Researcher: The target is a bacterial Tox-URI2 domain-containing protein, possibly just one domain of it: MKPHGNSHDNMDEHHLYEILDKQENDIFKYGVSGDPLKEDGTSPRAEKQIRFLNKAVGWLRYFGEVLLTGIKGRKTAEDIENQYIEEYRKKHGRKPRGNS

The starting binder is an antibody Fv with a heavy chain (HC) and a light chain (LC): VH: QVQLQQSGAELVRPGTSVKMSCKAAGYIFEYFYTGWIKQRPGHGLEWIGDILPYNGKTNYNEKFKVKATLTADTSSVTAYMQLSSLTSEDSAIYYCTRPFHSFPGYWGQGTLVTVSA VL: DIVMTQSPSSLAMSVGQKVTLSCKSSQSLLGSKNGMNLLAWYQQKPGQSPKMLVYFASKRDSGVPDRFIGSGSGTDFTLTISSVQAEDLADYFCQQSVSKPLTFGAGTKLELK

A model of the two together, with the target as the first chain:
């Protein structure tokens, strides 16, 4: 048993995450990041924002989820993010509040 | 807009195989799971599995792991499901799906499979 | 697998009546990280694919009339149709997304008298 995967250094890999709002029962934001995921699968970029948002409101209101991993390239990641935002907009007549 | 167009109805004999297709449009196909769901007349809905076209990763319901094989072709923007060793219990409508969040939010029109001697 | 139990199996109603459909899960549908109820409701009319009405237990999908009201948390969920219309004749399914395999209730058939 030897190498797994081609590269642990794939700098072009991106992930798509969401931030959920428990109080509004709603999707707050979609985002993308090229940062490596943590070992538990969480997004450092999403978690930083969630900590800031929760600190501002004083309770654990916002939560994150990684929706897609292994996206090749920033352009593709942004296109996917825009597709999620546009689908939400078509469903609800507005963008997610964190994407306005 | 997200569109999933499935292949036409199949009338097949027991013991054979069938392969159906789900052609996608309106989204970046390779980066969204394509799911598959079985509905028998008068029965509920059963999730079969899903596939991520980018890397071919699959998740199967254990009940269907031998019965169904999921594949995807990014060049034709099409997901496939093959059912093997067909019996009358495989007679059903089969849907392909794409998630909204974690939910099957977008559905194809369904492919009717009838297994008849 | 998470078992989803719906009741009643069928129901006949007159236009304008309030109907309440029940869905119970064999374990909590609260997402472990986010506290959101990972429960959706679908409507299926004869000869058509299912259409999502509600996600996160209570969030209506776009274009779904206000008379469709999802509620509940944990293991007990309801879909209420506050004033049934003729076009609401359909099968209704609940579905969980906490874990794979995704599982559905057996459905409730809504008919008009």

Where do they meet?

Modeller: HC loops cover a helical stretch of the target that includes Ile80, Gln83 and Glu87. The LC reaches Lys91 and His92 there, and strands bearing Leu20, Ile27 and Glu65. Numbering is sequential along each chain rather than by an antibody scheme. All structures and outcomes here are computed, with nothing measured. Each round is compared with the parent, the best design so far.

Researcher: What does HC Y31D + LC Y55H do?

Modeller: Predicted affinity decreases sharply. In the parent, HC Tyr31 in CDR-H1 rests on target Ile71, Thr76 and Ile80, while framework LC Tyr55 hydrogen-bonds to target His92. The variant has no reliable docking position, and this round cannot separate the substitutions.

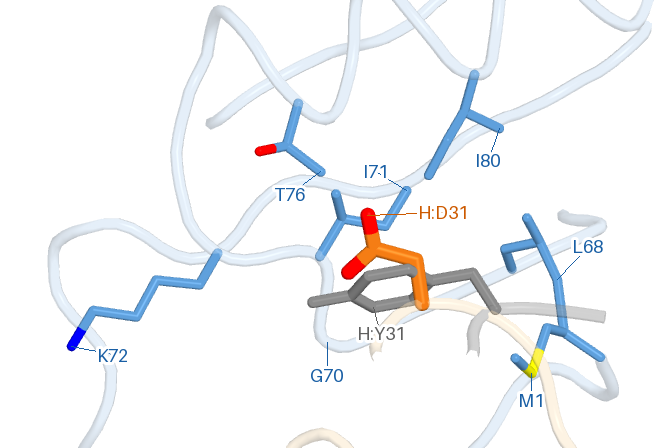
HC Y31D near target Ile71, Thr76 and Ile80, with the old side chain gray, the new one orange and target residues blue. Only one of the repeated predictions is pictured each time, with dashes for its possible hydrogen bonds; the text follows the consensus of the predictions, so the two can differ.

Researcher: And HC Y106F + LC Y55R?

Modeller: That is expected to hurt. HC Phe106 in CDR-H3 lacks the hydroxyl that bonded to target Glu87. LC Arg55 still hydrogen-bonds to target His92, but no longer packs against it. Either loss could matter.

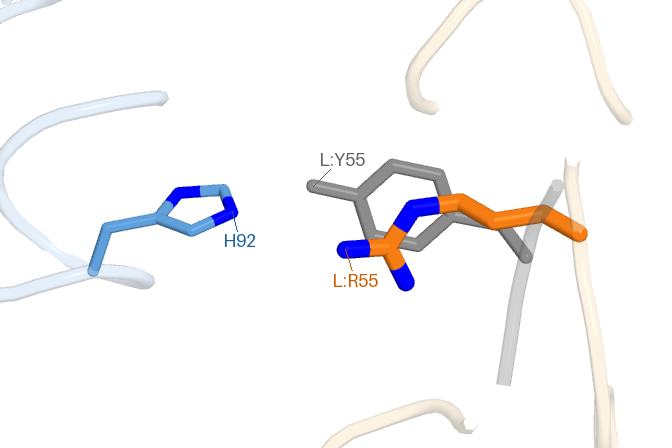
LC Y55R beside target His92.

Researcher: What about HC Y31F + LC F56L + LC R60Y?

Modeller: Computed binding stays about level, so the parent stands. HC Phe31 keeps the tyrosine's contacts. In CDR-L2, LC Leu56 gives up packing on target Leu20 and Ile27 but gains a backbone hydrogen bond to Asn25. LC Tyr60, like the arginine, only grazes the target.

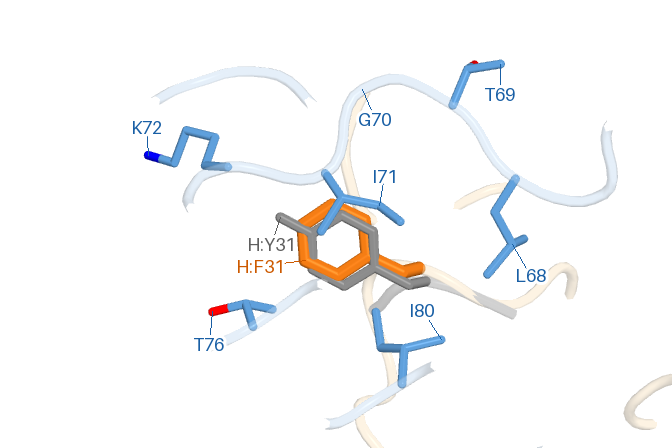
HC Y31F near target Ile71, Thr76 and Ile80.

Researcher: And HC Y31F alone?

Modeller: Predicted affinity is essentially unchanged. The ring still touches target Ile80, but now lies against Asp79 and Gln83, with a backbone hydrogen bond to Tyr84. The hydroxyl seems dispensable, though removing it brings no advantage.

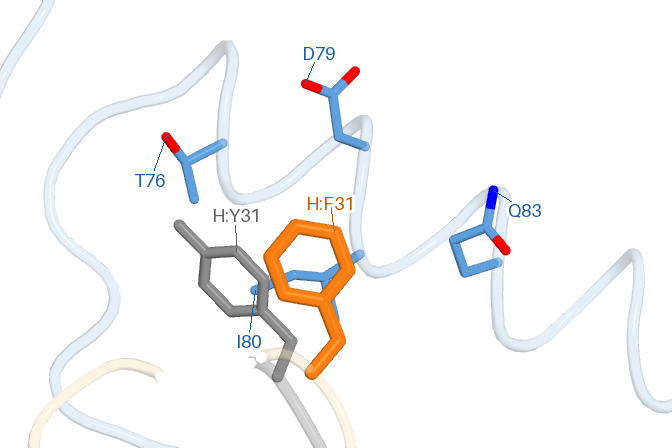
HC Y31F near target Asp79, Ile80 and Gln83, with the old binder laid onto the new pose.

Researcher: How does HC Y27H + LC G35Q + LC M36Y fare?

Modeller: It is predicted to bind worse. HC residue 27 stays at the fringe of the site. In CDR-L1, LC Gln35 reaches target Phe63, and LC Tyr36 keeps methionine's contacts with Leu20 and Asn25 while adding hydrogen bonds to the target backbone. These richer contacts do not explain the decline.

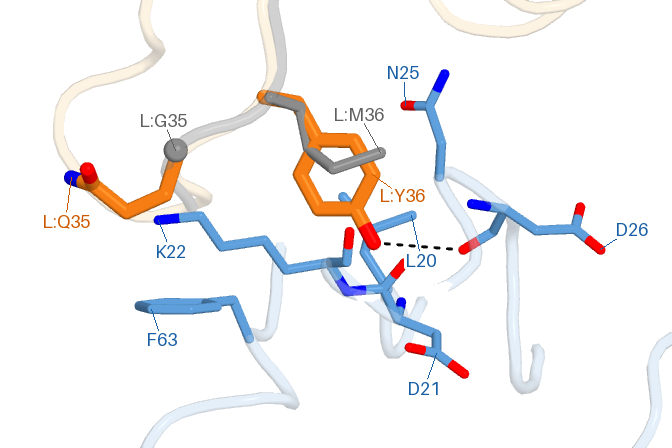
LC M36Y + LC G35Q near target Leu20, Lys22, Asn25 and Phe63.

Researcher: What happens with HC Y31D by itself?

Modeller: Computed binding goes down steeply, and no dependable complex emerges. This substitution is therefore enough to account for the first round. Since phenylalanine is tolerated, the likely problem is replacing a broad ring with a short, charged group that is costly to bury against the target's isoleucines.

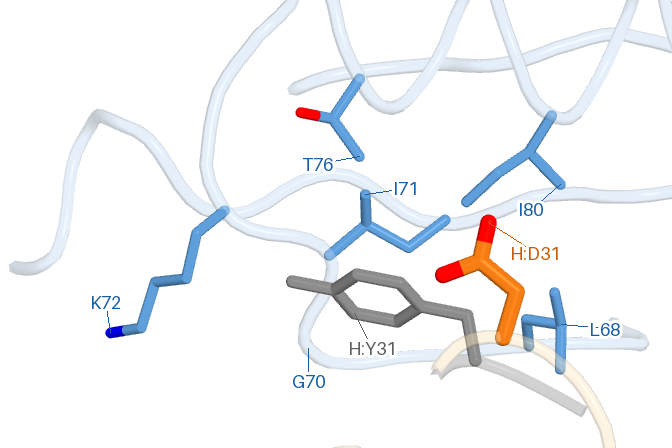
HC Y31D near target Ile71, Thr76 and Ile80, with the variant laid onto the parent's pose.

Researcher: What about HC H101F, in CDR-H3?

Modeller: It is predicted to bind about as well as the parent. Histidine's hydrogen bond to target Glu18 gives way to packing on Ile27 and Tyr88, apparently an even trade between polar and nonpolar contact.

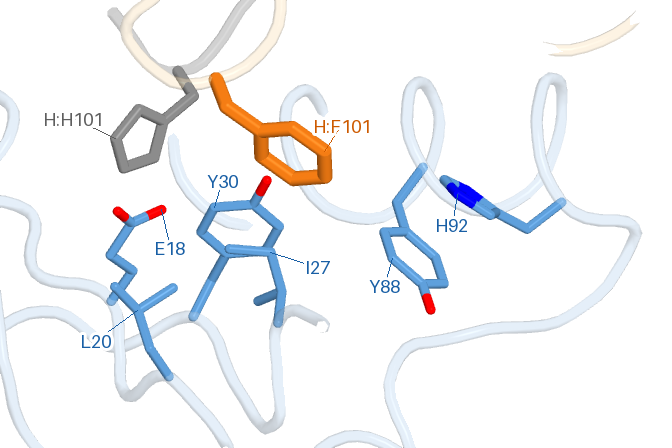
HC H101F among target Glu18, Ile27 and Tyr88.

Researcher: And LC F56W?

Modeller: Predicted affinity decreases. Tryptophan keeps target Leu20 and Ile27 and spreads onto Asn25 and Asp26, but LC Asn34 loses its hydrogen bond to target Glu65. The larger ring may disturb its neighbours.

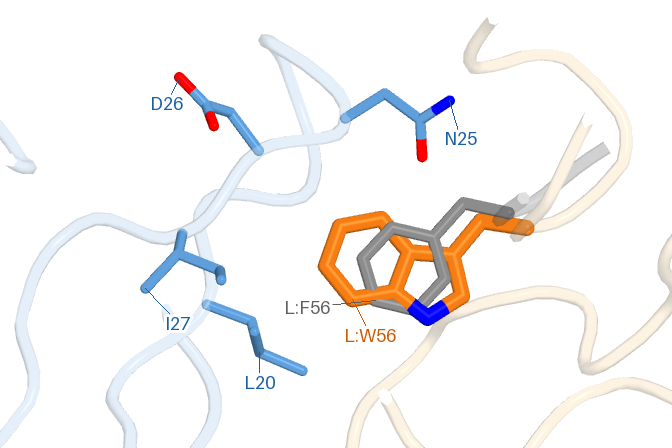
LC F56W against target Leu20, Asn25, Asp26 and Ile27.

Researcher: What comes of HC F100Y + LC S58G?

Modeller: Computed binding hardly moves. HC Tyr100 in CDR-H3 stays on target Lys91 but leaves Ile27, which HC His101 picks up. LC Gly58 cannot make serine's hydrogen bond to target Asn25. Gains and losses may cancel.

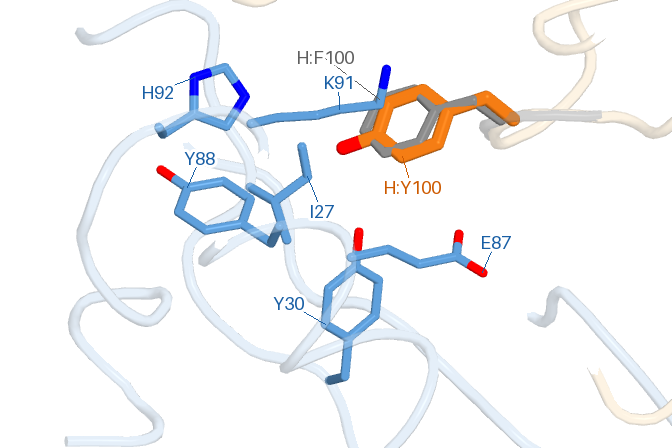
HC F100Y near target Ile27, Glu87 and Lys91.

Researcher: And LC F56V?

Modeller: Valine is expected to hurt. It loses target Leu20 and Ile27, instead touching Asn25 and bonding to it through the backbone. Leucine lost the same packing without an overall cost, albeit alongside other substitutions, so valine's short, branched shape may be part of the trouble.

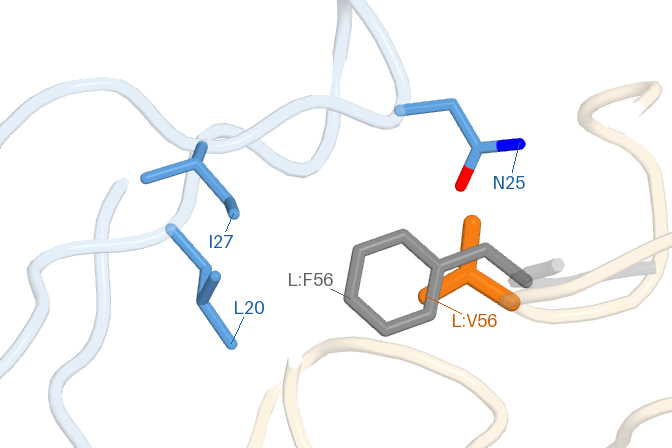
LC F56V near target Leu20, Asn25 and Ile27.

Researcher: How about LC N34E + LC F56Y + LC S58W?

Modeller: That is predicted to bind far worse, with no trustworthy pose to inspect. LC Glu34 would put a negative charge where asparagine bonded to target Glu65, and LC Trp58 would add bulk beside target Asn25. Both are plausible causes, but LC Tyr56 could also contribute.

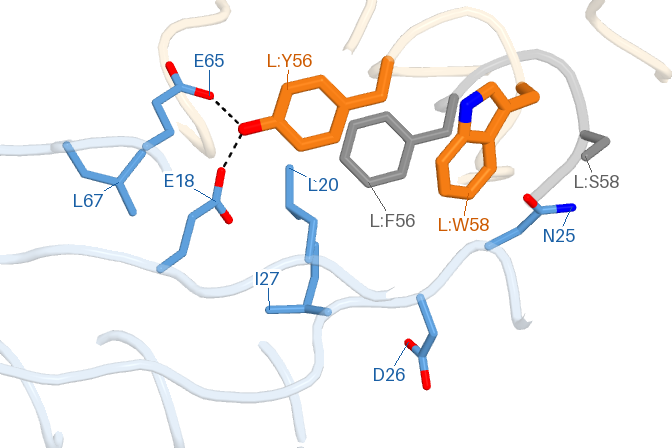
LC F56Y + LC S58W near target Leu20, Asn25 and Ile27.

Researcher: What does LC G35Q do alone?

Modeller: Computed binding goes up, and this becomes the parent. Glycine only brushed target Lys22, whereas glutamine is long enough to lie against Phe63, probably extending the interface. LC Phe56 also gains a backbone hydrogen bond to target Asn25. The earlier decline with LC G35Q thus points to HC Y27H, LC M36Y or the combination.

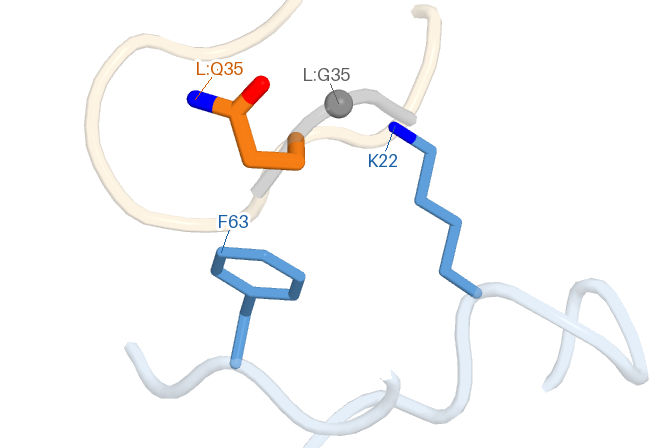
LC G35Q near target Lys22 and Phe63.

Researcher: And LC N34L on that parent?

Modeller: Predicted affinity decreases greatly. Leucine still packs on target Leu20, but presses against Glu65 without asparagine's hydrogen bond, and LC Met36 loses Leu20. Covering a carboxylate with a nonpolar group is probably costly. That bond also vanished in an earlier round with no net change, so its loss alone seems insufficient.

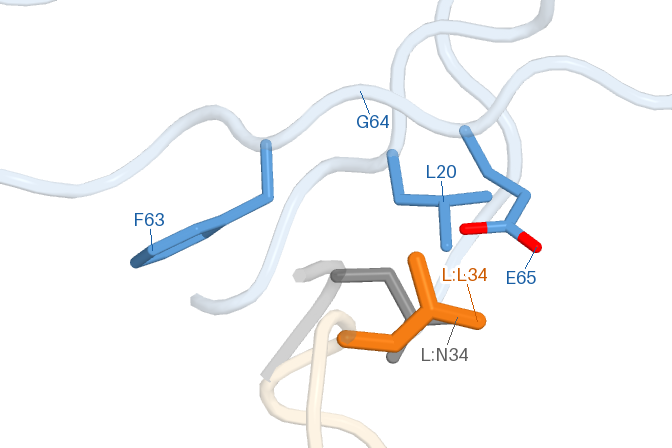
LC N34L beside target Leu20 and Glu65.

Researcher: What about HC I28L + HC F100Y + HC S102K?

Modeller: The set is expected to help, and it is carried forward. HC Leu28 in CDR-H1 keeps isoleucine's contacts and adds packing on target Gln83. HC Tyr100 exchanges target Ile27 for Glu87 while holding Lys91. In CDR-H3, HC Ser102 had no lasting contact, but lysine forms a salt bridge with target Glu65. That charge pairing is an attractive explanation, though no variant isolates it.

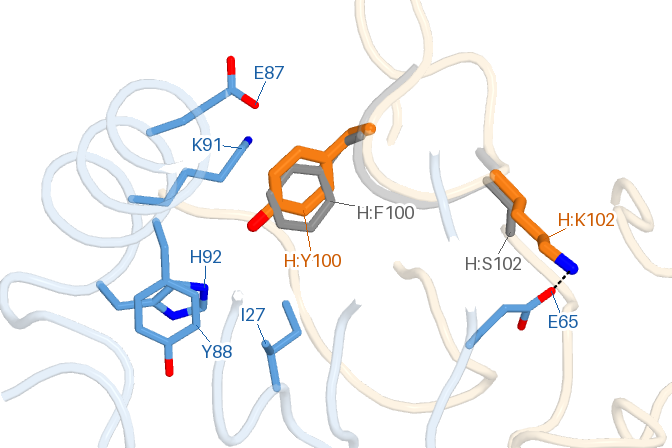
HC F100Y + HC S102K near target Glu65, Glu87 and Lys91.

Researcher: And HC Y33N + HC H101V?

Modeller: This is predicted to bind better, and both are kept. HC residue 33 in CDR-H1 makes no stable target contact before or after. HC Val101 trades the hydrogen bond to target Glu18 for packing on Ile27, while HC Lys102 now pairs with Glu18 as well. Valine may leave room for the lysine, but the credit belongs to the pair of substitutions.

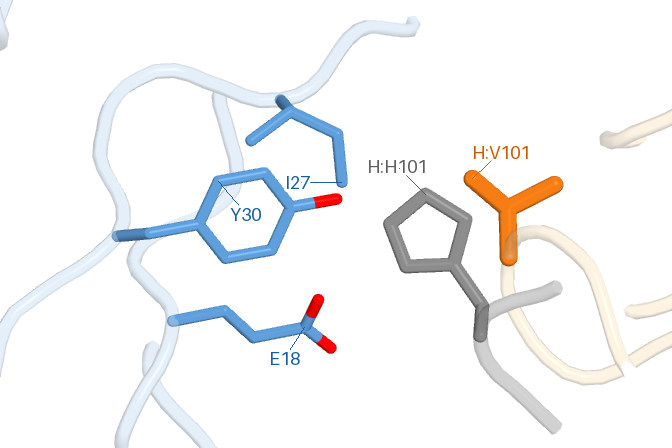
HC H101V near target Glu18, Ile27 and Tyr30.

Researcher: Which design comes out best overall?

Modeller: That last one, which has a confidently modelled interface and is predicted to bind far better than the start. It carries HC I28L + HC Y33N + HC F100Y + HC H101V + HC S102K + LC G35Q: VH: QVQLQQSGAELVRPGTSVKMSCKAAGYLFEYFNTGWIKQRPGHGLEWIGDILPYNGKTNYNEKFKVKATLTADTSSVTAYMQLSSLTSEDSAIYYCTRPYVKFPGYWGQGTLVTVSA VL: DIVMTQSPSSLAMSVGQKVTLSCKSSQSLLGSKNQMNLLAWYQQKPGQSPKMLVYFASKRDSGVPDRFIGSGSGTDFTLTISSVQAEDLADYFCQQSVSKPLTFGAGTKLELK

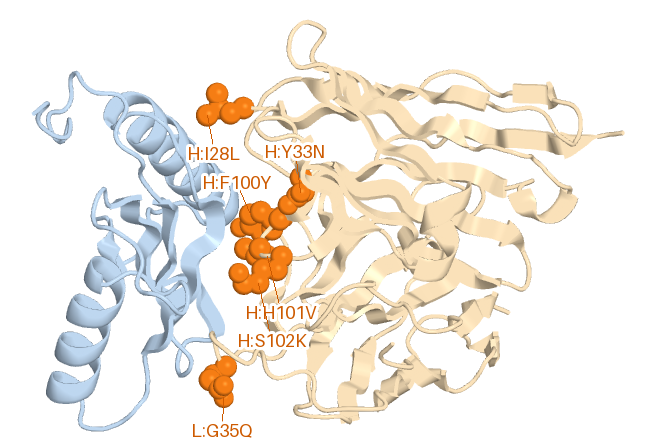
The final complex, with the target pale blue, the binder pale orange and side chains that differ from the start as orange spheres.

Researcher: So what does this target want from a binder?

Modeller: Along the target's helical stretch, the predictions favor an aromatic ring at HC 31 against Ile80, with HC Leu28 and Phe32 packing nearby. Target Glu87 is met by the charge of HC Arg98 and the hydroxyl of HC Tyr106, Lys91 by HC Tyr100 and LC Asp61, and His92 by LC Tyr55.

On the strands, they favor nonpolar cover for target Leu20 and Ile27 from LC Met36, LC Phe56 and HC Val101, and glutamine at LC 35 to reach Phe63. The acidic residues take polar or positive partners: LC Asn34 for Glu65, HC Lys102 for Glu18 and Glu65, and LC Lys59 for Asp26. Support for HC Leu28, Tyr100, Val101 and Lys102 comes only from combined substitutions.

The predictions argue against aspartate at HC 31, leucine and possibly glutamate at LC 34, and tryptophan or valine at LC 56. They also warn against adding bulk merely to touch more of the target.